The binder covers a helical surface of the lysozyme inhibitor LprI-like N-terminal domain-containing protein from Atopomonas, where hydrophobic side chains lie among polar and charged ones. The binder is a nanobody of 113 residues, numbered sequentially rather than by an antibody scheme. All structures and outcomes here are computed predictions, with no affinity measurements behind them.

Target sequence: MRYLFPVLSLVVSTSVHAGALNDCYDRVDTRPAVSQCLSQRLDTAQQEHTALASAALNEARSLDGVTDGRHRAVQRFQQAESAFNQYRQDFCSYTQALLASGNGAEQAALACLIDLTEAHTQRLRNR

Starting nanobody: DVQLQASGGGSVQAGGSLRLSCVASQNISSFDVVGWYRQVPGSQRERVALIVLYSPDYAGSVEGRFTISRDNAKNSIYLQMNNLKPEDSAVYYCRARNLDSYWGQGTQVTVSS

Backbone model:
């Protein structure tokens, strides 16, 4: 999507989707510190995903219990999680390849993993 | 479930070398981030060296001295540690992660001055 605010684009369009990379660069001022910030945020994103995925799985088990498994909610959830994991790996590998051997490829990859995981967790939260 | 078995620790004099190994019970190509952390008593585990998808990432204190690698055919992650210093003494843990996270048991590295 393009933003149509030339002056506000300098400020607003670049910060409309502040991801993990931007957030870490705003908080610290060295490359090693940004890598540490990203690593910690990936840990947090994973912990939140684990909690929401566990809740979603328990809900699916309860539904399969009352429906005698007719809709296979557990299986469909597990397949969705597996597909997301594969998509995340492939898309973030593609993102990393776009930087080739440029500086910050590993940071961009970490940020990609974080951003996709956080968005997925939010989708699980809003199910 | 995934199990990680770390090995290769030991005692060396400063300037020496060690190679750590971590063998996974399943295919390590399924993990997004693999690597090594270390911990001294009373401190949190700190990042040492990771492979993020296919690019290595090193803590500043070990860059140029340590080399991380993996061998997908052997389901193994390695840490070659050269020019070891007393401050490298710690318990080293391997980790493999995708949407889940798995840790190996620690292997002690002791560097005497």
């Amino acid at each position: 999507m393009r933003y149509l605010f030339p002056v506000l684009s300098l400020v607003v369009s670049t910060s409309v989707h502040a991801g993990a990379l931007n957030d870490c660069y705003d908080r610290v001022d060295t490359r090693p510190a940004v890598s540490q910030c990203l690593s910690q945020r990936l840990d947090t994103a994973q912990q939140e995903h684990t909690a929401l995925a566990s809740a979603a799985l328990n809900e699916a088990r309860s539904l399969d219990g009352v429906t005698d498994g007719r809709h296979r909610a557990v299986q469909r959830f597990q397949q969705a999680e597996s597909a997301f994991n594969q998509y995340r790996q492939d898309f973030c590998s593609y993102t990393q390849a776009l930087l080739a051997s440029g500086n910050g490829a590993e940071q961009a990859a970490l940020a990609c993993l974080i951003d996709l995981t956080e968005a997925h967790t939010q989708r699980l939260r809003n199910r | 479930d995934v199990q990680l078995q770390a090995s290769g620790g030991g005692s060396v004099q400063a300037g020496g070398s060690l190679r750590l190994s971590c063998v996974a019970s399943q295919n390590i190509s399924s993990f997004d981030v693999v690597g090594w952390y270390r911990q001294v008593p009373g401190s949190q585990r700190e990042r040492v060296a990771l492979i993020v998808l296919y690019s290595p990432d090193y803590a500043g204190s070990v860059e140029g001295r340590f080399t991380i690698s993996r061998d997908n055919a052997k389901n193994s992650i390695y840490l070659q540690m050269n020019n070891l210093k007393p401050e490298d003494s710690a318990v080293y843990y391997c980790r493999a992660r995708n949407l889940d996270s798995y840790w190996g048991q620690g292997t002690q590295v002791t560097v005497s001055s």

Each variant is made from the best design so far and compared with it. A change is carried forward only if it improves on that design.

Problem: Is the R95K variant worth synthesizing if my goal is tighter binding?

Solution: No, it is predicted to bind worse. The binder's Arg95, in CDR3, forms a salt bridge with the target's Asp43. Lysine keeps the positive charge but is shorter and offers fewer hydrogen bonds. The variant cannot be placed reliably on the target, so the fate of the bridge is unknown.

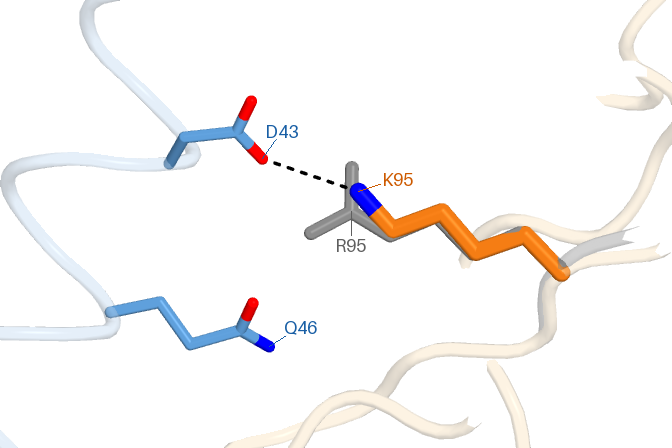
R95K near the target's Asp43 and Gln46, with the old side chain gray, the new one orange and target residues blue. Each close-up shows one of several predicted models, with close polar atoms joined by dashes; only those that persist from model to model count as bonds in the text.

Problem: Does L99G reduce the binder's affinity for the target?

Solution: Yes, predicted affinity falls sharply. Leu99 in CDR3 rests against the target's His49, Phe84, Asn85 and Arg88, and its backbone hydrogen-bonds to Gln46. Glycine gives no trustworthy model of the complex, probably because it leaves that patch unfilled and loosens the loop.

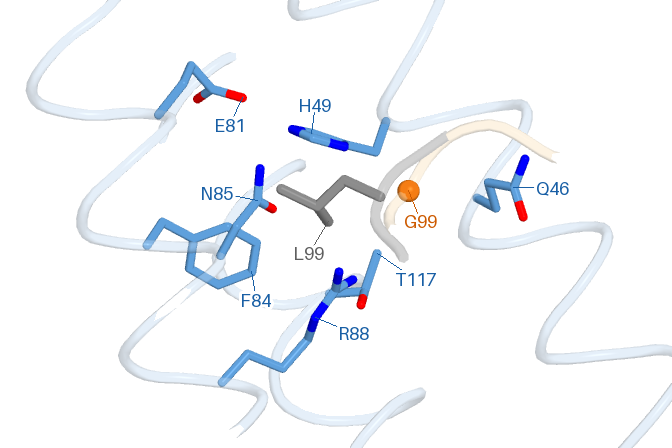
L99G with the target's Gln46, His49, Phe84, Asn85 and Arg88.

Problem: Could you help me understand the effect of N98G on how well the binder recognises the target?

Solution: Predicted recognition is essentially the same. Asn98 in CDR3 hydrogen-bonds to the target's Arg88 through its backbone, while glycine bonds to Gln46 instead. Elsewhere, the binder's Ser30 gains backbone bonds to Asn85 and Gln89, its Leu53 reaches Leu113, and its Ser55 loses a bond to Gln96. The asparagine side chain seems dispensable.

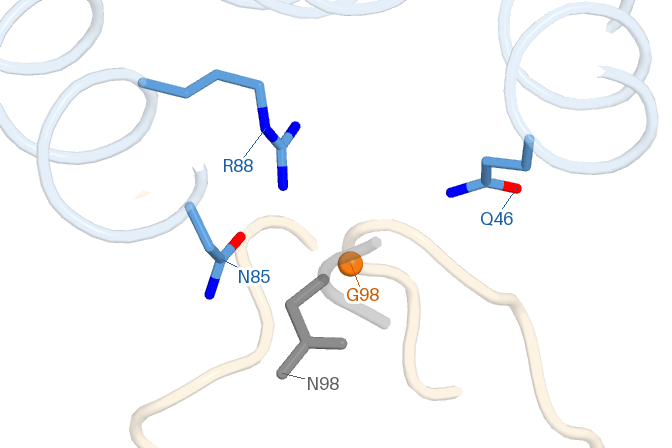
N98G with the target's Gln46, Asn85 and Arg88.

Problem: Is the P56A variant a weaker or stronger partner for the target?

Solution: Neither, according to the prediction. Pro56 in CDR2 only grazes the target's Glu106, and alanine makes no lasting contact, so there is little at the interface to lose.

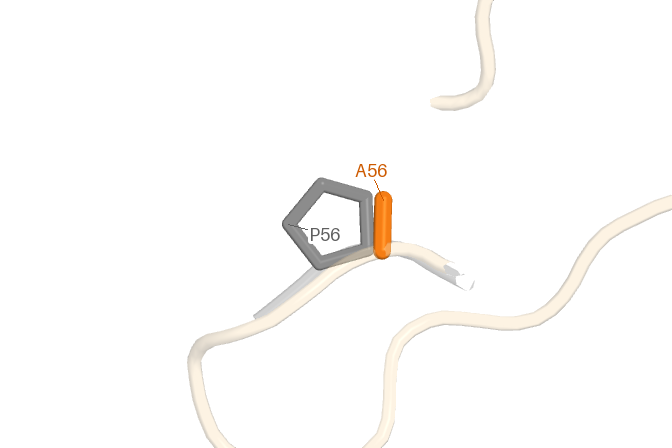
P56A, with no target residue close enough to be drawn.

Problem: Tell me if N98S compromises binding.

Solution: No, modelled binding stays about level. Serine keeps this CDR3 position's backbone hydrogen bond to the target's Arg88 and adds one to Gln46. As with glycine, the position appears to work mainly through its backbone.

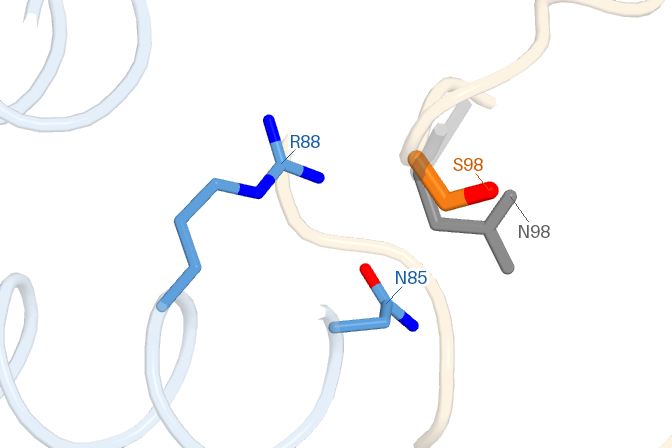
N98S with the target's Asn85 and Arg88.

Problem: Characterise the effect of D100N on binding to the target.

Solution: It is very favourable: predicted binding improves greatly, and this becomes the best design so far. Asp100 in CDR3 has a backbone hydrogen bond to the target's Gln46, which asparagine merely brushes, while the binder's Ser55 gains contact with Ala105. These contacts do not explain the gain. Removing a negative charge may help, since the target's acidic Asp43 lies one helical turn from Gln46.

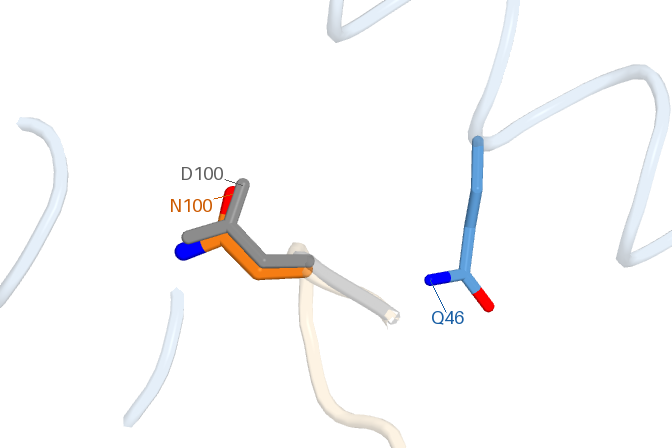
D100N beside the target's Gln46.

Problem: Would R97P be worth making for tighter binding?

Solution: No, it is expected to bind much worse. Arg97 in CDR3 lies against the target's Leu42, forms a salt bridge with Asp43 and hydrogen-bonds to Gln46. Proline keeps only a contact with Gln46. Other contacts shift too, and the binder's framework Arg47 loses its bond to Gln36. Proline probably covers too little surface and constrains the loop.

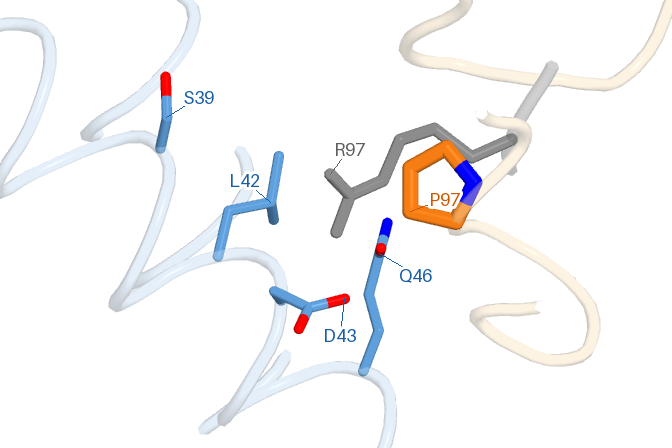
R97P with the target's Ser39, Leu42, Asp43 and Gln46.

Problem: Does D57Q lower the binder's affinity?

Solution: Yes, computed affinity drops steeply. Asp57 in CDR2 sits against the target's Glu106 despite their like charges, and hydrogen-bonds to Ser35. Glutamine removes the repulsion but loses that bond and hardly reaches Glu106 or Leu110. The binder's Arg47 also lets go of Ser35 and Gln36. Despite small gains elsewhere, this suggests that aspartate holds a polar network worth more than the repulsion costs.

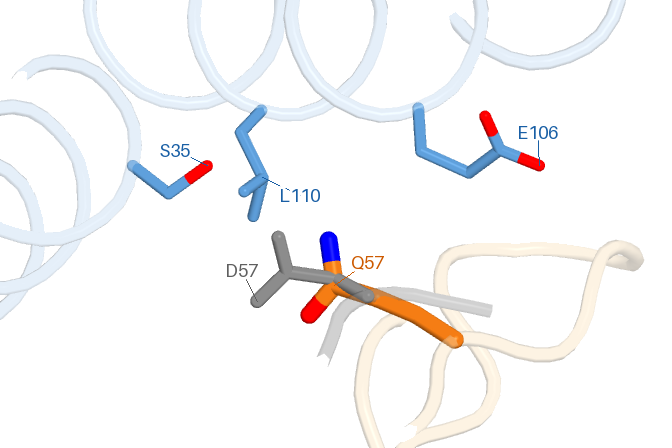
D57Q with the target's Ser35, Glu106 and Leu110.

Problem: How does V33F affect the binder's recognition of the target?

Solution: Recognition is predicted to suffer badly. Val33 in CDR1 makes only glancing contact with the target's Leu42 and Leu113. A larger hydrophobic group could in principle reach them better, but phenylalanine yields no dependable binding arrangement. There may be no room for the ring.

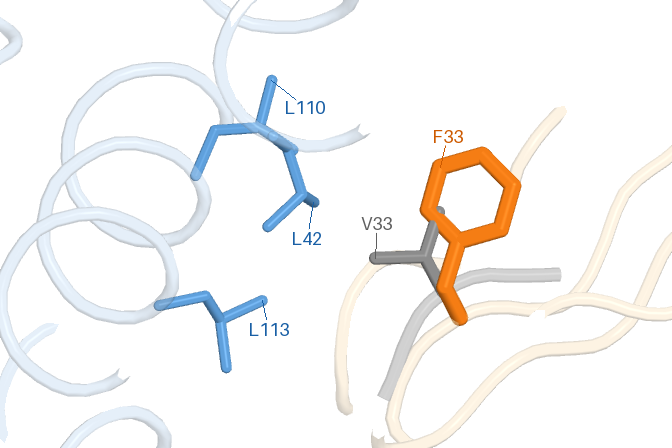
V33F with the target's Leu42, Leu110 and Leu113.

Problem: Does L99D make the binder a weaker or stronger partner?

Solution: It makes a much weaker one, by prediction. Leu99 in CDR3 covers the target's His49, Phe84, Asn85 and Arg88, with backbone bonds to Gln46 and Asn85. With aspartate, the binder's placement becomes uncertain. Burying a charge beside Phe84 is likely to be costly.

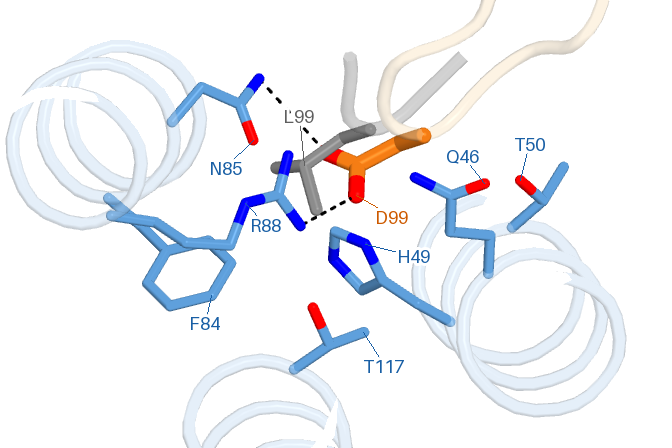
L99D with the target's Gln46, His49, Phe84, Asn85 and Arg88.

Problem: Tell me whether L53P compromises binding.

Solution: Yes, predicted binding is weaker. Leu53 in CDR2 touches the target's Cys92, whereas proline touches Gln96 instead. The binder's Asp32 also loses its hydrogen bond to Gln89, and its Leu99 loses contact with Arg88. The short, rigid residue may unsettle how the binder sits.

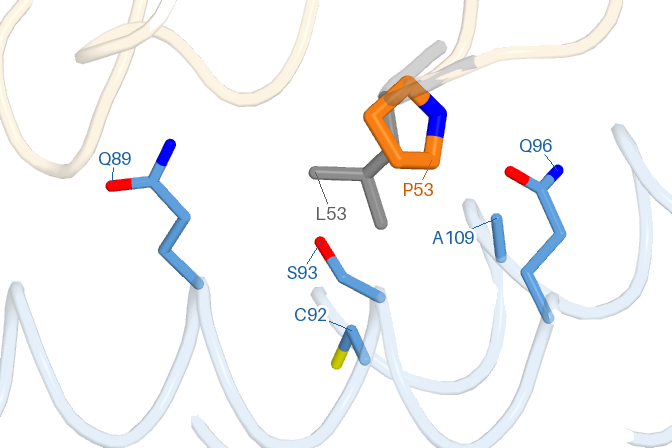
L53P with the target's Gln89, Cys92, Ser93, Gln96 and Ala109.

Problem: Characterise the effect of L53F on binding.

Solution: It is favourable: modelled binding improves, and D100N+L53F is now the best design so far. Where leucine in CDR2 meets only the target's Cys92, phenylalanine also meets Gln89, Ser93, Gln96, Ala109 and Leu113. The binder's Ser30 gains a backbone bond to Gln89, while its Ser55 leaves Ala105. The ring appears to fill a space between helices that leucine leaves partly empty.

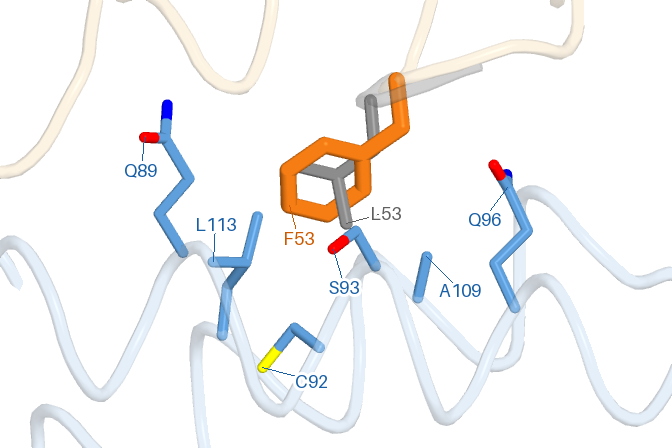
L53F with the target's Gln89, Cys92, Ser93, Gln96, Ala109 and Leu113.

Problem: Is I28V worth synthesizing for tighter binding?

Solution: Probably not, as predicted binding is about unchanged. Neither isoleucine nor valine at this CDR1 position stays in contact with the target.

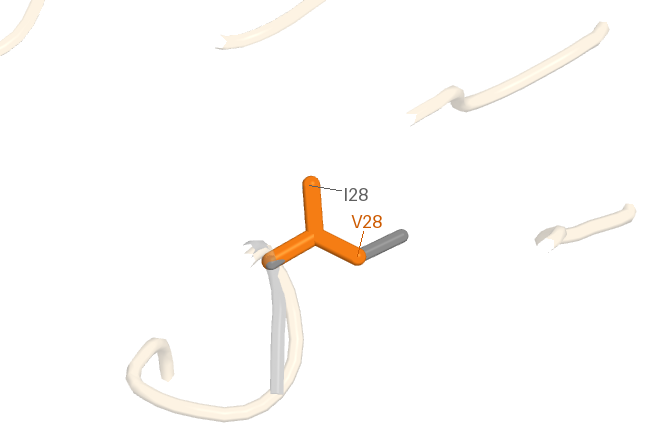
I28V, with no target residue near enough to be shown.

Problem: Does R95K reduce affinity when added to D100N+L53F?

Solution: Yes, predicted affinity falls a long way. This time lysine visibly keeps the CDR3 salt bridge to the target's Asp43. The binder's Tyr37 and Arg97 gain hydrogen bonds to Ser39 and Gln46 respectively, while its Asn98 loses contact with Asn85. That hardly accounts for the drop, but both lysine variants suggest that arginine's shape matters beyond its charge.

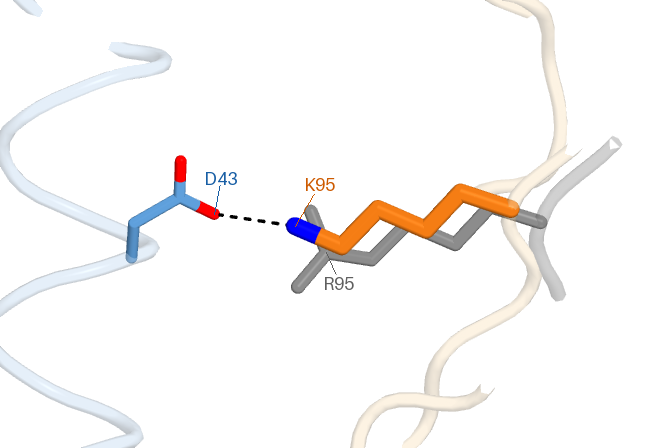
R95K beside the target's Asp43.

Problem: What does F53D do to recognition of the target?

Solution: Modelled recognition suffers greatly, and no convincing complex emerges. The CDR2 ring that spans the target's Cys92, Ala109, Leu113 and their polar neighbours gives way to a small, charged group. Aspartate probably neither fills this space nor tolerates being shielded from water.

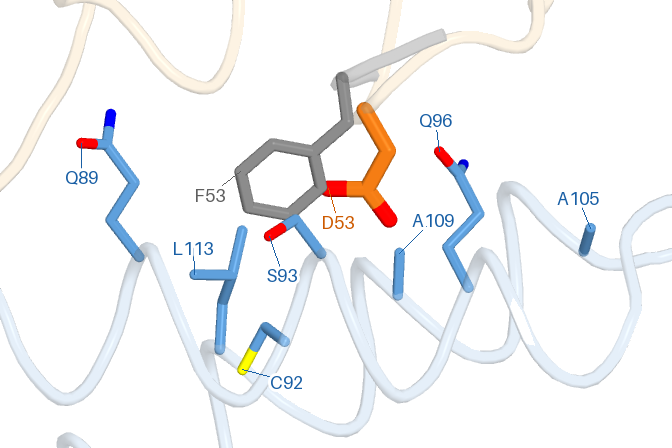
F53D, laid onto the earlier design's pose, with the target's Cys92, Gln96, Ala109 and Leu113.

Problem: Added to D100N+L53F, does L99D give a weaker or stronger partner?

Solution: The predicted partner is far weaker. Aspartate in CDR3 forms a salt bridge with the target's Arg88 and still touches Asn85, but gives up leucine's contacts with His49 and Phe84 and both backbone bonds. The binder's Asn98 also loses its hold on Asn85 and Arg88. A new salt bridge seems a poor trade for hydrophobic packing here.

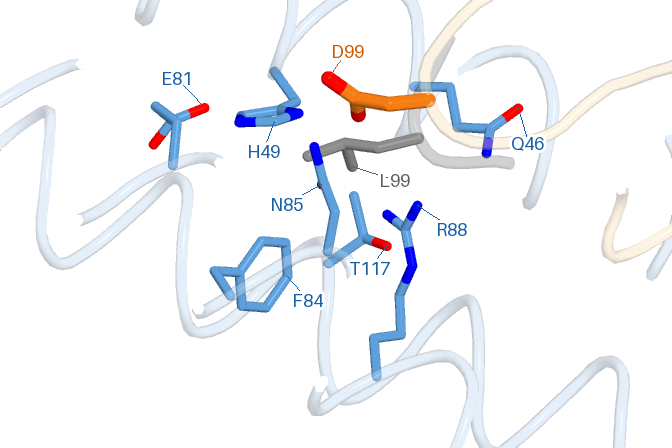
L99D with the target's His49, Phe84, Asn85 and Arg88.

Problem: Tell me if L99Y compromises binding.

Solution: Yes, severely, in the prediction. Tyrosine in CDR3 keeps leucine's contacts with the target's His49 and Asn85 and the backbone bond to Gln46, and adds a hydrogen bond to Glu81. However, it loses Phe84 and the backbone bond to Asn85. Together with glycine and aspartate, this suggests that the site needs a hydrophobic side chain of about leucine's size.

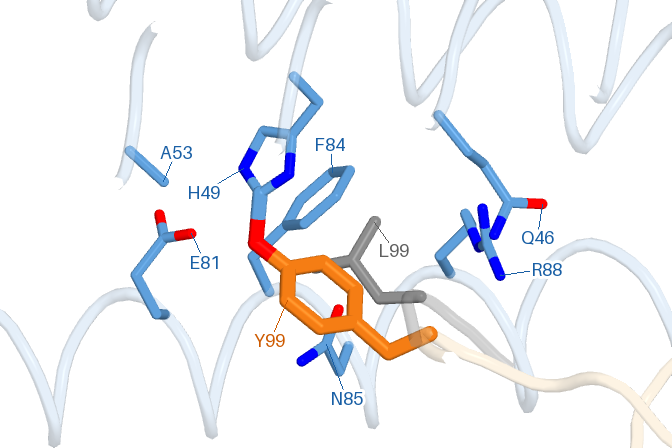
L99Y with the target's Gln46, His49, Glu81, Phe84 and Asn85.

Problem: Characterise the effect of R97F on binding.

Solution: It is favourable: computed binding improves, so the change is carried forward. Phenylalanine in CDR3 gives up arginine's salt bridge to the target's Asp43 and lies against both Leu42 and Gln46. Since proline also lacks the bridge but misses Leu42, covering this surface probably matters more than the charge.

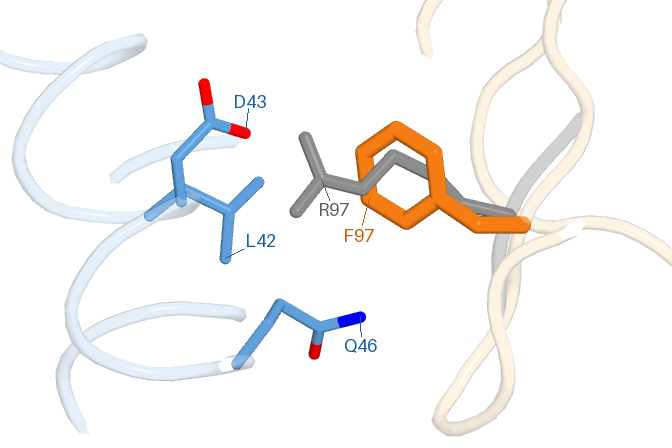
R97F with the target's Leu42, Asp43 and Gln46.

Problem: Is S30Y worth making if I want tighter binding?

Solution: Probably not, since expected binding is much the same. Serine and tyrosine at this CDR1 position both hydrogen-bond to the target's Gln89 through the backbone, and the ring adds no contact.

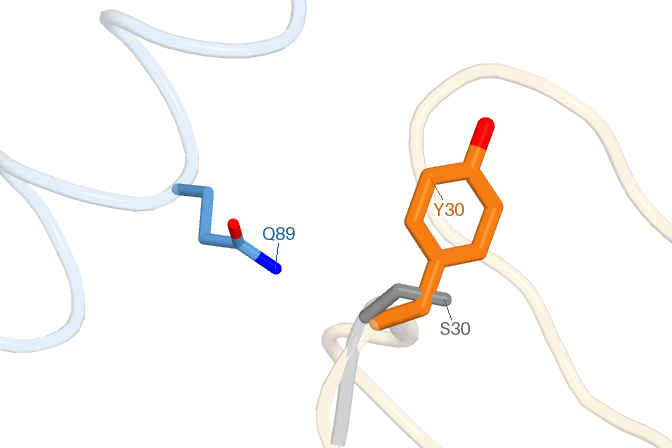
S30Y beside the target's Gln89.

The best design overall is D100N+L53F+R97F. It is predicted to bind far better than the starting nanobody, and its interface is modelled with confidence.

Final sequence: DVQLQASGGGSVQAGGSLRLSCVASQNISSFDVVGWYRQVPGSQRERVALIVFYSPDYAGSVEGRFTISRDNAKNSIYLQMNNLKPEDSAVYYCRAFNLNSYWGQGTQVTVSS

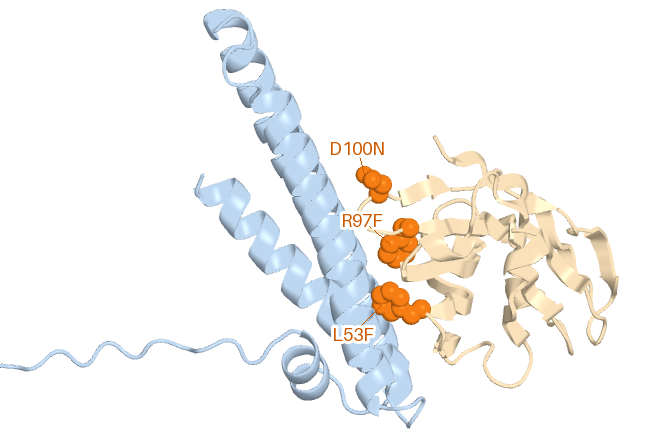
The whole final complex, with the target pale blue, the binder pale orange and the side chains that differ from the start as orange spheres.

For this target, the predictions favour well-fitted hydrophobic side chains at three binder positions: Phe53 against the target's Cys92, Ala109 and Leu113, Phe97 against Leu42 and Gln46, and Leu99 against His49, Phe84 and Asn85. Around them, they favour the binder's Arg95 paired with Asp43, its Asp57 bonded to Ser35, and neutral asparagine over aspartate at position 100. The binder's Asp32 also pairs with Arg88, and its Val52, Tyr54 and Ser55 bond to Gln96, though no variant tests these positions. Binder positions 28, 30, 56 and 98 tolerate the changes tried.

The predictions argue against proline at 53 or 97, aspartate at 53 or 99, glycine or tyrosine at 99, phenylalanine at 33, glutamine at 57 and lysine at 95. They tend to favour a close fit over an extra salt bridge or hydrogen bond.